# Mutating an antibody against a fucolectin domain

A lysine on a surface loop of the target reaches between the two chains of an antibody Fv, touching both VH and VL. The target is a fucolectin tachylectin-4 pentraxin-1 domain-containing protein from Euteleostomi, possibly just one domain of it. Every structure and binding outcome here comes from computation, not experiment.

Target sequence: NVAMRGKATQSTIYNEEGDNLGIAMNGIDGNHNSNYFLGSCTHTAIENNPWWRVDLLDVYRISRIVITNRSDKGSERLNGAEIRIGNSLNNNGNGNPKCGTVTSVKQTMEFQCNSMTGRYVNVYLPGNQKILHLCEVEVFGTLV

Starting design: VH: QVQLQESGPGLVKPSQTLSLTCSFSGFSFSSNHELVGWIRQPSGKGLEWLAYIDFIDDKYYNPSLKSRLTISKDTSKNQVSLKITSVTAADTAVYFCARDYRQYVDYWGQGTLVTVSS VL: DIQMTQSTSSLSASVGDRVTITCRASQRIDNGLAWYQQKPGKAVKLLIYYTNKLHSGVPSRFSGSGSGTDYTLTISSLQQEDFATYFCQQSVGDVVTFGQGTKLEIK

The predicted pose of the binder on its target:
């Protein structure tokens, strides 16, 4: 899993109660606990077109991506999310080529990316008044 | 001082629609970590969750009953309502309004008995 | 759906006894488990959340433990006011299920 060495960012952080539980690095910390309140998921604010991104720090040839969904609330919120892989930060990386789209949410979802190359992996949820939360994003690939 | 108060018909005939209203106070229903909804308990039996709604209008239903349930809210009145269609004697229960905060029900209403009888 | 099983439906005990009530999940629930107390004519009351966290105002004689599929509620020294029915609850996958309840009766 090459994502664990990377740096994560996200569009916003939900912090209404000051607990700061949902930081972007939770998506790559190796903790697959899918209960948000136990401290291992990301969480954006309620916003239009939220996104999460990992910078892999080098260009990788990516075979597959595994996403662990939140289990305690809002599991259907991930429906329609796009997995984007590429080298551009235009539109925060959300315009990079698409590896896949979440069409049937599960607790763990795997996407075959067919050796797409990129430095940036985005999970992008288009739409108005959306919330994005991810409990783990694993990226499997080889250094180019 | 969170309070939840159930209002219901008491008696409903089979095949009719059961309508319940929960009026709440002591919180603003503005946190993404809040859910308000309904749990029922037939006499002498366990608790059965029915539905939750959150402040952004996401709805969560018990899958075994989903086709008969409709939850809604009126935030201007601090109310959450549930409809159950096509009721039978199996729907006779005490119905509790519940607030789930951060995954656990921290406040329950006193409950209102609904009897389905011809 | 994840079924929650409380294998004991009724349990008799005396004031001062140590009491343990068990709850088993049909699959792993990652410690997201709560315990509730119900007395006739009273509102249902949260005791324990996240497996072992004591809710505000709950006496310290109550404790919770467990992981994976097996969870327990313990009352270290039973008091007269603790005779009630106890339910466990989980909510994995946006579906809430309760155990059947364990009624704690005076011996």

Numbering runs sequentially along each chain, not by an antibody scheme. Binder residues carry VH or VL; all others belong to the target.

That lysine, Lys73, starts out lying against VH Leu35 and pairing with VH Asp54, while Arg77 pairs with VH Asp54 and VH Asp58. The site also offers an aromatic patch (Tyr14, Tyr36, Phe37) and an acidic loop (Glu16, Glu17, Asp19). Each variant is made from the best design so far and compared with it.

## VH Q103M

Methionine in place of VH Gln103, in CDR-H3, is expected to hurt badly. The glutamine hydrogen-bonds to Asn35 and rests against Phe37 and Asp72. The variant cannot be placed reliably on the target, perhaps because methionine lacks an amide to satisfy these polar surroundings.

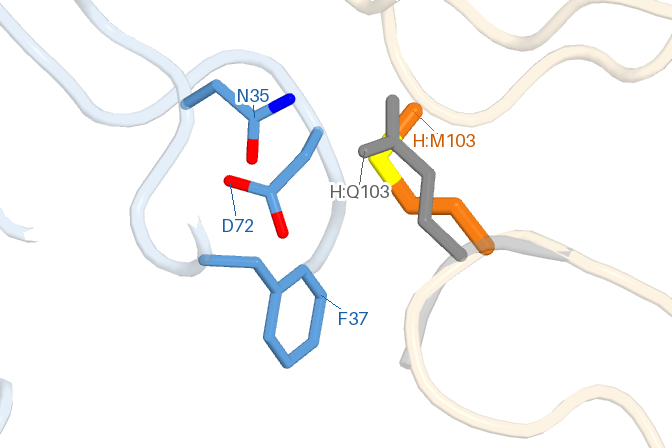
VH Q103M, with the old side chain in gray, the new one in orange, and target Asn35, Phe37 and Asp72 in blue. Here and below, any dashes link polar atoms that lie close in one sampled model; the text goes by what most predictions agree on, which may be fewer bonds.

## VH L35W + VH R102V

Together, tryptophan at VH 35 and valine at VH 102 are expected to hurt severely. VH Leu35 touches Lys73, while VH Arg102 forms a salt bridge with Asp19 and leans on Phe37. No dependable complex emerges. Crowding near the lysine and loss of the charge pair are both plausible causes.

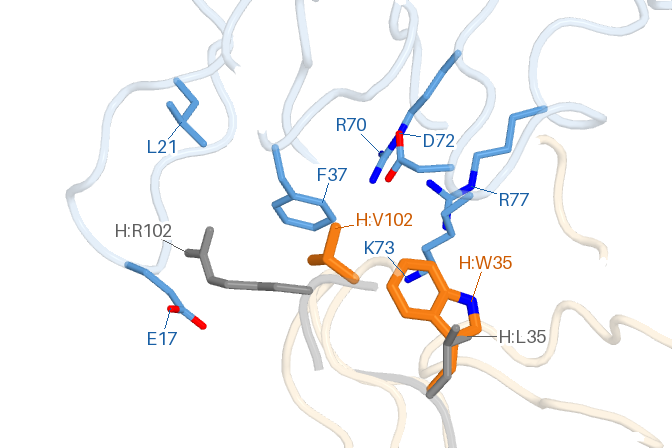
VH L35W + VH R102V laid onto the earlier pose, with target Glu17, Leu21, Phe37, Arg70, Asp72, Lys73 and Arg77.

## VL Y50F

Removing the hydroxyl from VL Tyr50, in CDR-L2, is expected to hurt. The tyrosine sits against Phe37, but the variant's binding geometry is uncertain. Phenylalanine keeps the ring, so that contact does not explain the loss.

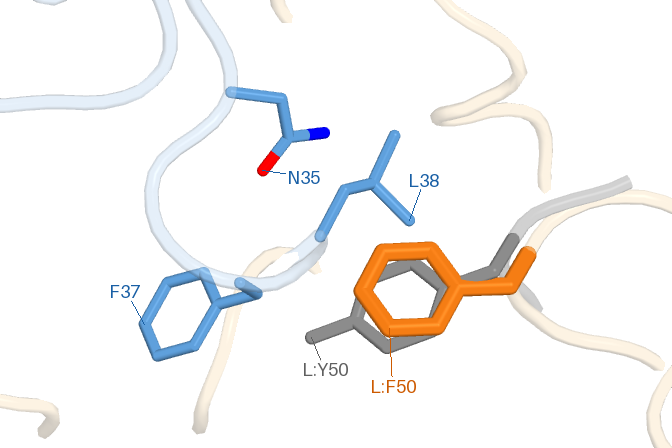
VL Y50F beside target Asn35, Phe37 and Leu38.

## VH S30R + VH R102I

This variant puts arginine at VH 30 and isoleucine at VH 102, and is expected to hurt. VH Ser30 has no lasting target contact, whereas isoleucine cannot replace the salt bridge from VH Arg102 to Asp19. That makes the second mutation the likelier cause, though there is no trustworthy structure to check.

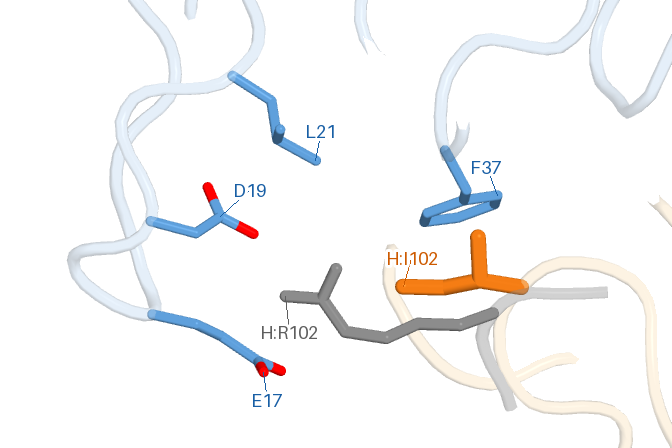
VH R102I laid onto the earlier pose, near target Glu17, Asp19, Leu21 and Phe37.

## VH S30H + VL D94T

Histidine at VH 30 with threonine at VL 94 is expected to make little difference, and neither is kept. VH His30 grazes Glu16. VL Asp94 hydrogen-bonds to the backbone of Lys73, Gly74 and Ser75, whereas VL Thr94 rests on Ser71 and bonds to it backbone to backbone. VL Gly93 loses its own Ser71 bond, and VL Tyr50 leaves Phe37. The target loop seems to accept different arrangements of CDR-L3.

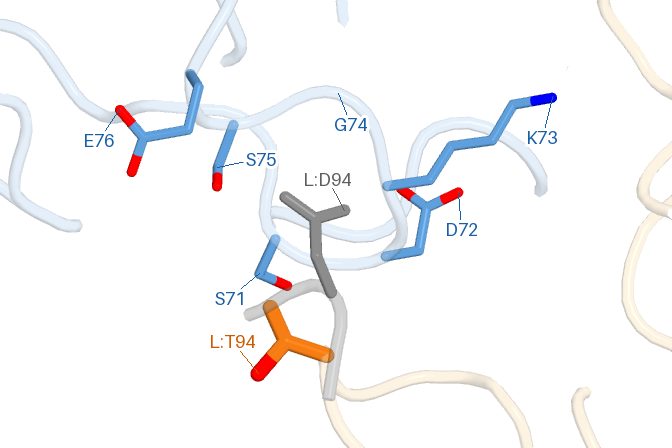
VL D94T along the target stretch from Ser71 to Glu76.

## VL D30Y

Tyrosine replacing VL Asp30, in CDR-L1, is expected to hurt greatly. The aspartate only brushes Asn33, Ser34 and Leu38, and the variant has no reliable placement. Such light contacts do not account for the size of the loss. The starting design remains the best so far.

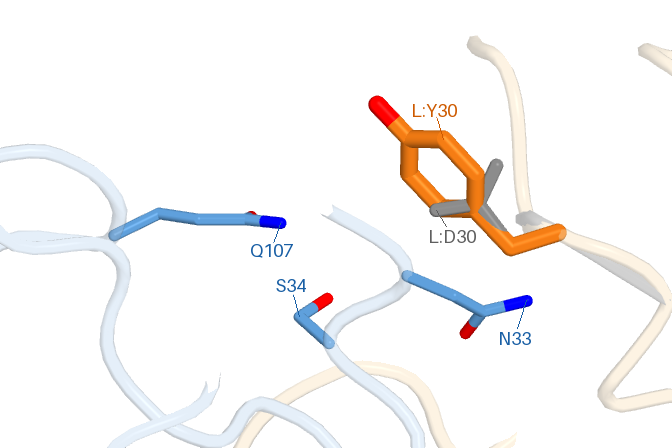
VL D30Y laid onto the earlier pose, near target Asn33, Ser34 and Gln107.

## VH V36L + VL G93N

Leucine at VH 36 with asparagine at VL 93 is expected to help, and both carry forward. VH 36 has no steady target contact before or after. The backbone bond from VL Gly93 to Ser71 gives way to glancing contact with Ser71 and Asp72, while VH Tyr101 shifts its hydrogen bond from Glu17 to Glu16. The contacts offer no clear reason for the gain.

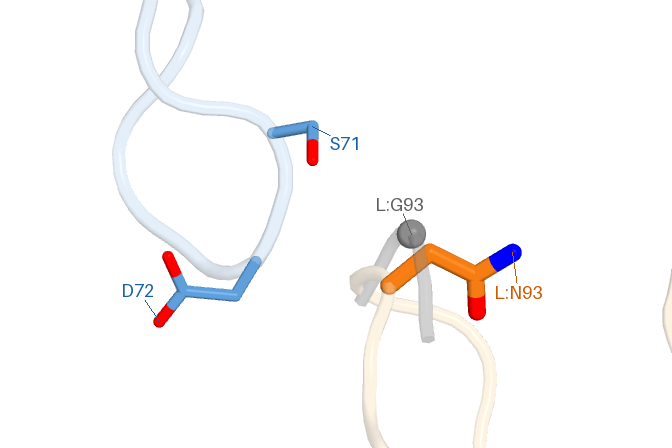
VL G93N near target Ser71 and Asp72, with the old binder laid onto the new pose.

## VH S31L + VH Q103N

Changing VH Ser31 to leucine and VH Gln103 to asparagine is expected to help, making this the best design so far. VH 31 trades a hydrogen bond to Glu16 for packing against Glu16 and Glu17, whose side chains have nonpolar stems.

The shorter amide at VH 103 stays on Phe37 but bonds to Asp72 and Lys73 instead of Asn35. VH Asp100 gains a salt bridge with Lys73, VH Tyr101 regains Glu17, and VH Asn32 loses its backbone bond to Lys73. A better fit around the lysine may contribute, though either mutation could be responsible.

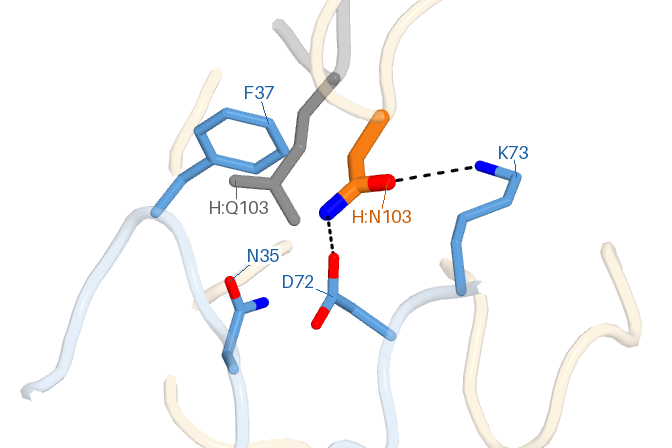
VH Q103N among target Asn35, Phe37, Asp72 and Lys73.

## VH D100Y + VL D30V

Swapping aspartates for tyrosine at VH 100 and valine at VL 30 is expected to hurt sharply, so the pair is dropped. Tyrosine cannot reproduce the salt bridge from VH Asp100 to Lys73, and its bulk may crowd the lysine. VL Asp30 makes only faint contacts, but without a credible complex its replacement cannot be ruled out as a cause.

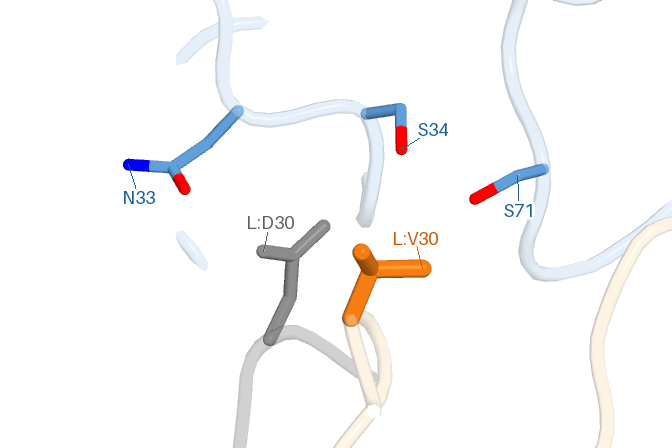
VL D30V near target Asn33, Ser34 and Ser71.

## VL Y50F + VL S91K

With phenylalanine at VL 50 and lysine at VL 91, predicted binding is about unchanged, and the pair is set aside. The ring keeps Leu38 but loses Phe37, and VL 91 skims Asp72 as before. VH Asn32 and VH His33 gain hydrogen bonds to Lys73 and Asp19 respectively, perhaps offsetting the lost salt bridge from VH Asp100 to Lys73. The earlier cost of VL Y50F appears to depend on context.

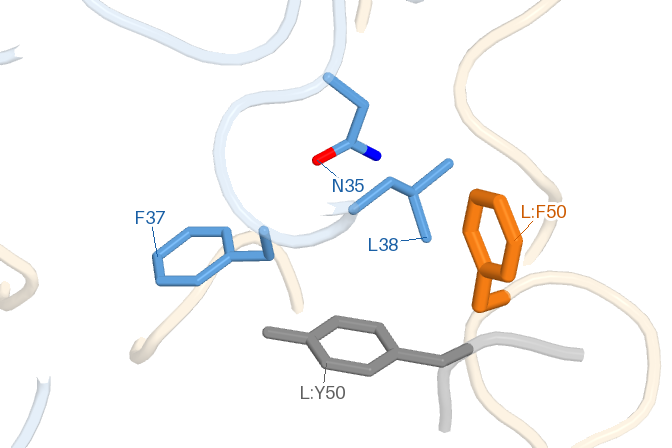
VL Y50F with target Asn35, Phe37 and Leu38.

## VH F55Y + VH N103P

Tyrosine at VH 55 plus proline at VH 103 is expected to hurt badly. VH Phe55 lies against Ile46, and VH Asn103 bonds to Asp72 and Lys73; the variant's contacts are uncertain. Proline has no hydrogen-bond donor and restricts the backbone, so it may disrupt CDR-H3, though its effect is not isolated.

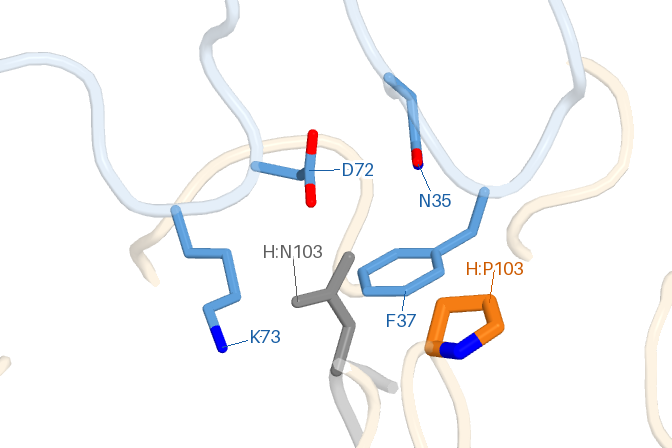
VH N103P beside target Asn35, Phe37, Asp72 and Lys73.

## VH R102Y + VL Y50L

Placing tyrosine at VH 102 and leucine at VL 50 is expected to hurt severely. VH Arg102 now pairs with Glu16 as well as Asp19, and VL Tyr50 covers Phe37 and Leu38. As with the earlier replacements of this arginine, no convincing complex results, suggesting that the acidic loop favors a positive partner.

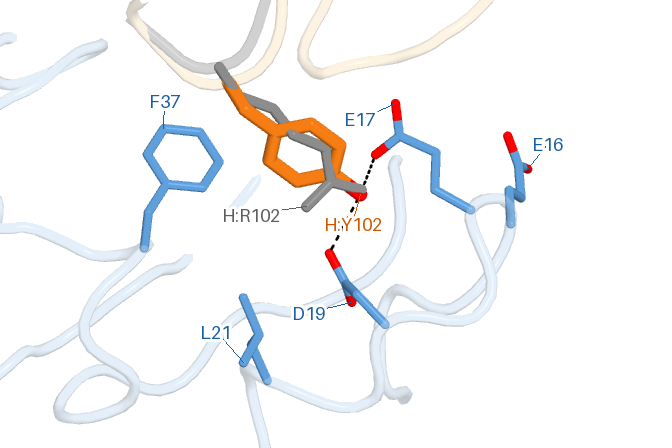
VH R102Y near target Glu16, Glu17, Asp19, Leu21 and Phe37.

## VL D30Y + VL V92Y

Tyrosines at both VL 30 and VL 92 are expected to help, and they join the best design so far. VL Tyr30 merely brushes Asn33 and Leu38. Where VL Val92 grazes Ser71, VL Tyr92 settles against Asn35, which now bonds to the backbones of VL 91 and VL 92. VL Asp94 takes over a Ser71 backbone bond from VL Asn93, stops leaning on Lys73, and yields its Gly74 bond to VH Tyr60.

Since VL D30Y alone fares poorly in the starting design, the Asn35 contacts are a plausible source of the gain, although the background has also changed.

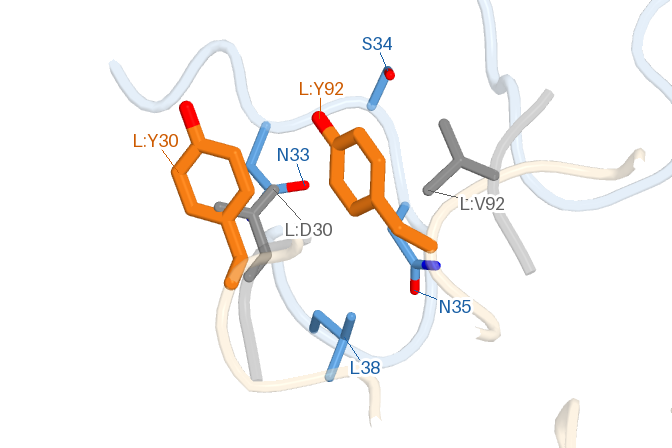
VL D30Y + VL V92Y near target Asn33, Ser34, Asn35 and Leu38, with the old binder laid onto the new pose.

## VH N32L

Leucine in place of VH Asn32, in CDR-H1, is expected to help and is retained. Hydrogen bonds to His43 and Arg77 disappear, but the backbone bonds to Tyr14 and Glu16 survive, and the side chain now meets Ile131 as well as Tyr14. Elsewhere, VH Arg102 gains packing against Asp19 and VH Tyr101 loses it against Glu16. This single mutation suggests that nonpolar packing here outweighs the amide's hydrogen bonds.

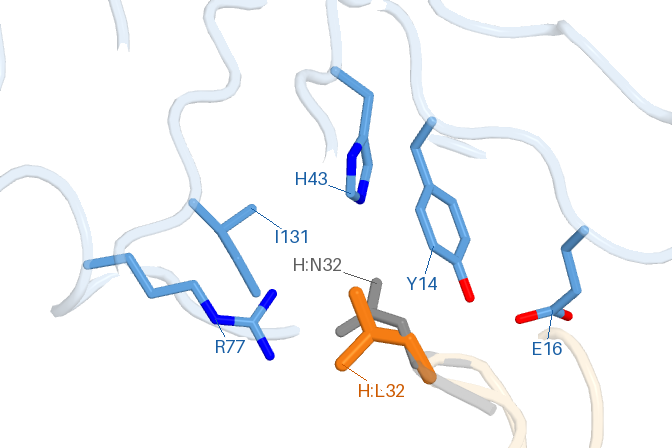
VH N32L among target Tyr14, Glu16, His43, Arg77 and Ile131.

## VH F55V + VH N103Q

Valine at VH 55 with a return to glutamine at VH 103 is expected to hurt, and neither stays. VH 55 loses its faint touch on Ile46. VH Gln103 bonds to Asn35 again, abandoning Asp72 and Lys73. Also lost are the VH Asp100 salt bridge, the VH Tyr60 bond to Gly74, and VH Arg102's packing against Asp19. This supports the shorter amide, without isolating it.

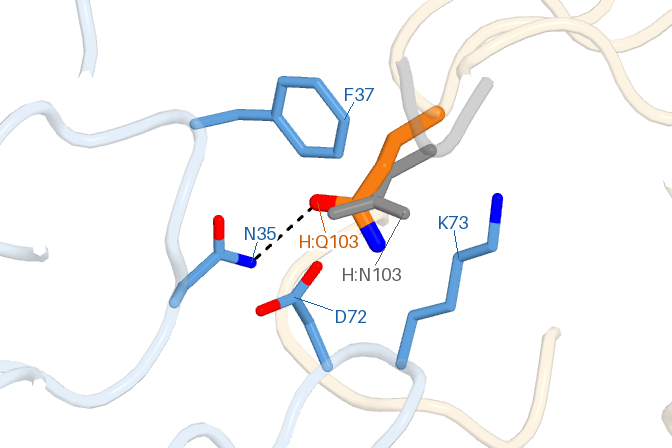
VH N103Q with target Asn35, Phe37, Asp72 and Lys73.

## VH L32W + VL I29L

Combining tryptophan at VH 32 with leucine at VL 29 is expected to hurt greatly. VL 29 skims Leu38 either way. VH Trp32 still touches Tyr14 and Ile131 but loses the backbone bonds to Tyr14 and Glu16. VH Leu31 and VH His33 also lose contacts with Glu16, while VH Arg102 gains a salt bridge to Glu17. The large ring probably pushes CDR-H1 out of position.

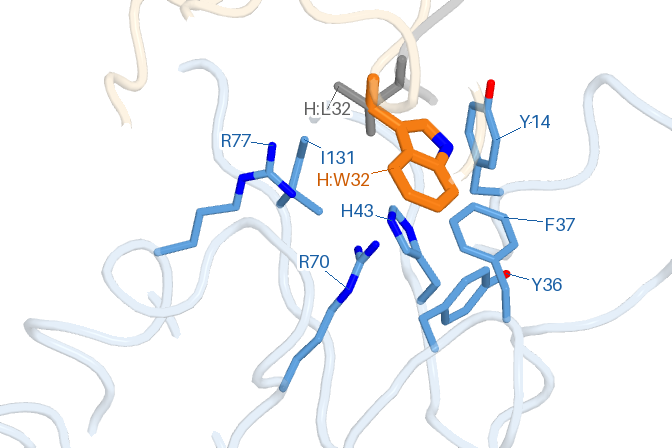
VH L32W among target Tyr14, Tyr36, Phe37, His43, Arg70, Arg77 and Ile131.

## VH D100E + VH Y101N

Glutamate at VH 100 and asparagine at VH 101 are expected neither to help nor to hurt, and are not adopted. The longer acid still pairs with Lys73. VH 101 loses its hydrogen bond to Glu17, while VL Tyr92 gains bonds to Ser34 and Ser71, possibly in compensation.

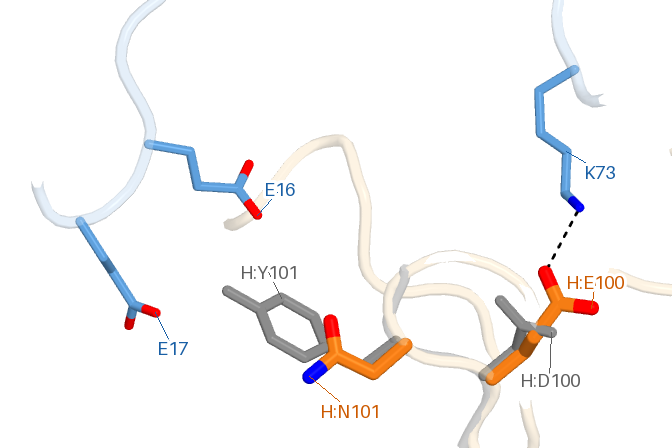
VH D100E + VH Y101N beside target Glu16, Glu17 and Lys73.

## The final design

The overall best carries VH S31L + N32L + V36L + Q103N and VL D30Y + V92Y + G93N. It is predicted to bind far better than the start, with a confidently modelled interface.

Final design: VH: QVQLQESGPGLVKPSQTLSLTCSFSGFSFSLLHELLGWIRQPSGKGLEWLAYIDFIDDKYYNPSLKSRLTISKDTSKNQVSLKITSVTAADTAVYFCARDYRNYVDYWGQGTLVTVSS VL: DIQMTQSTSSLSASVGDRVTITCRASQRIYNGLAWYQQKPGKAVKLLIYYTNKLHSGVPSRFSGSGSGTDYTLTISSLQQEDFATYFCQQSYNDVVTFGQGTKLEIK

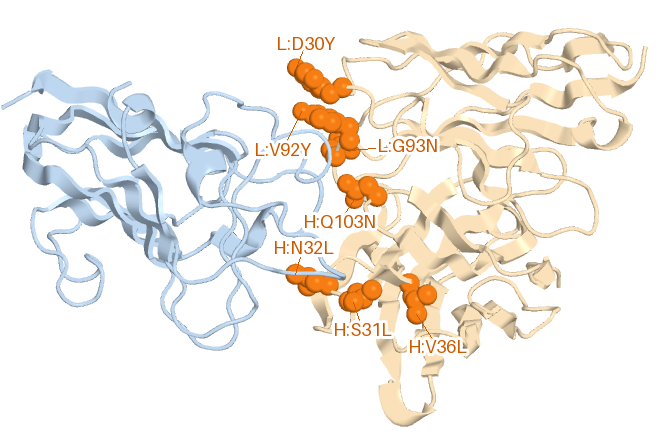
The whole final complex, with the target in pale blue, the binder in pale orange, and side chains that differ from the start as orange spheres.

## What this target wants from a binder

The predictions favor complementary charges: aspartates at VH 54 and VH 58 facing Arg77, an acid at VH 100 facing Lys73, and arginine at VH 102 spanning Asp19 and Phe37. Every variant lacking that arginine fares worse, though each carries a second mutation.

They also favor medium-sized nonpolar side chains in CDR-H1, with VH Leu31 on Glu16 and Glu17, VH Leu32 on Tyr14 and Ile131, and VH Leu35 on Lys73. Between them, VH His33 meets the aromatic patch. A short amide at VH 103 suits Asp72 and Lys73. On VL, tyrosines at 50 and 92 cover Leu38 and Asn35, while the CDR-L3 backbone bonds to Asn35 and Ser71.

The predictions argue against methionine at VH 103 and, from paired mutations only, against proline there, tryptophan at VH 32 or VH 35, and tyrosine at VH 100. They favor added packing where it leaves the charge pairs and the CDR-H1 backbone bonds to Tyr14 and Glu16 intact.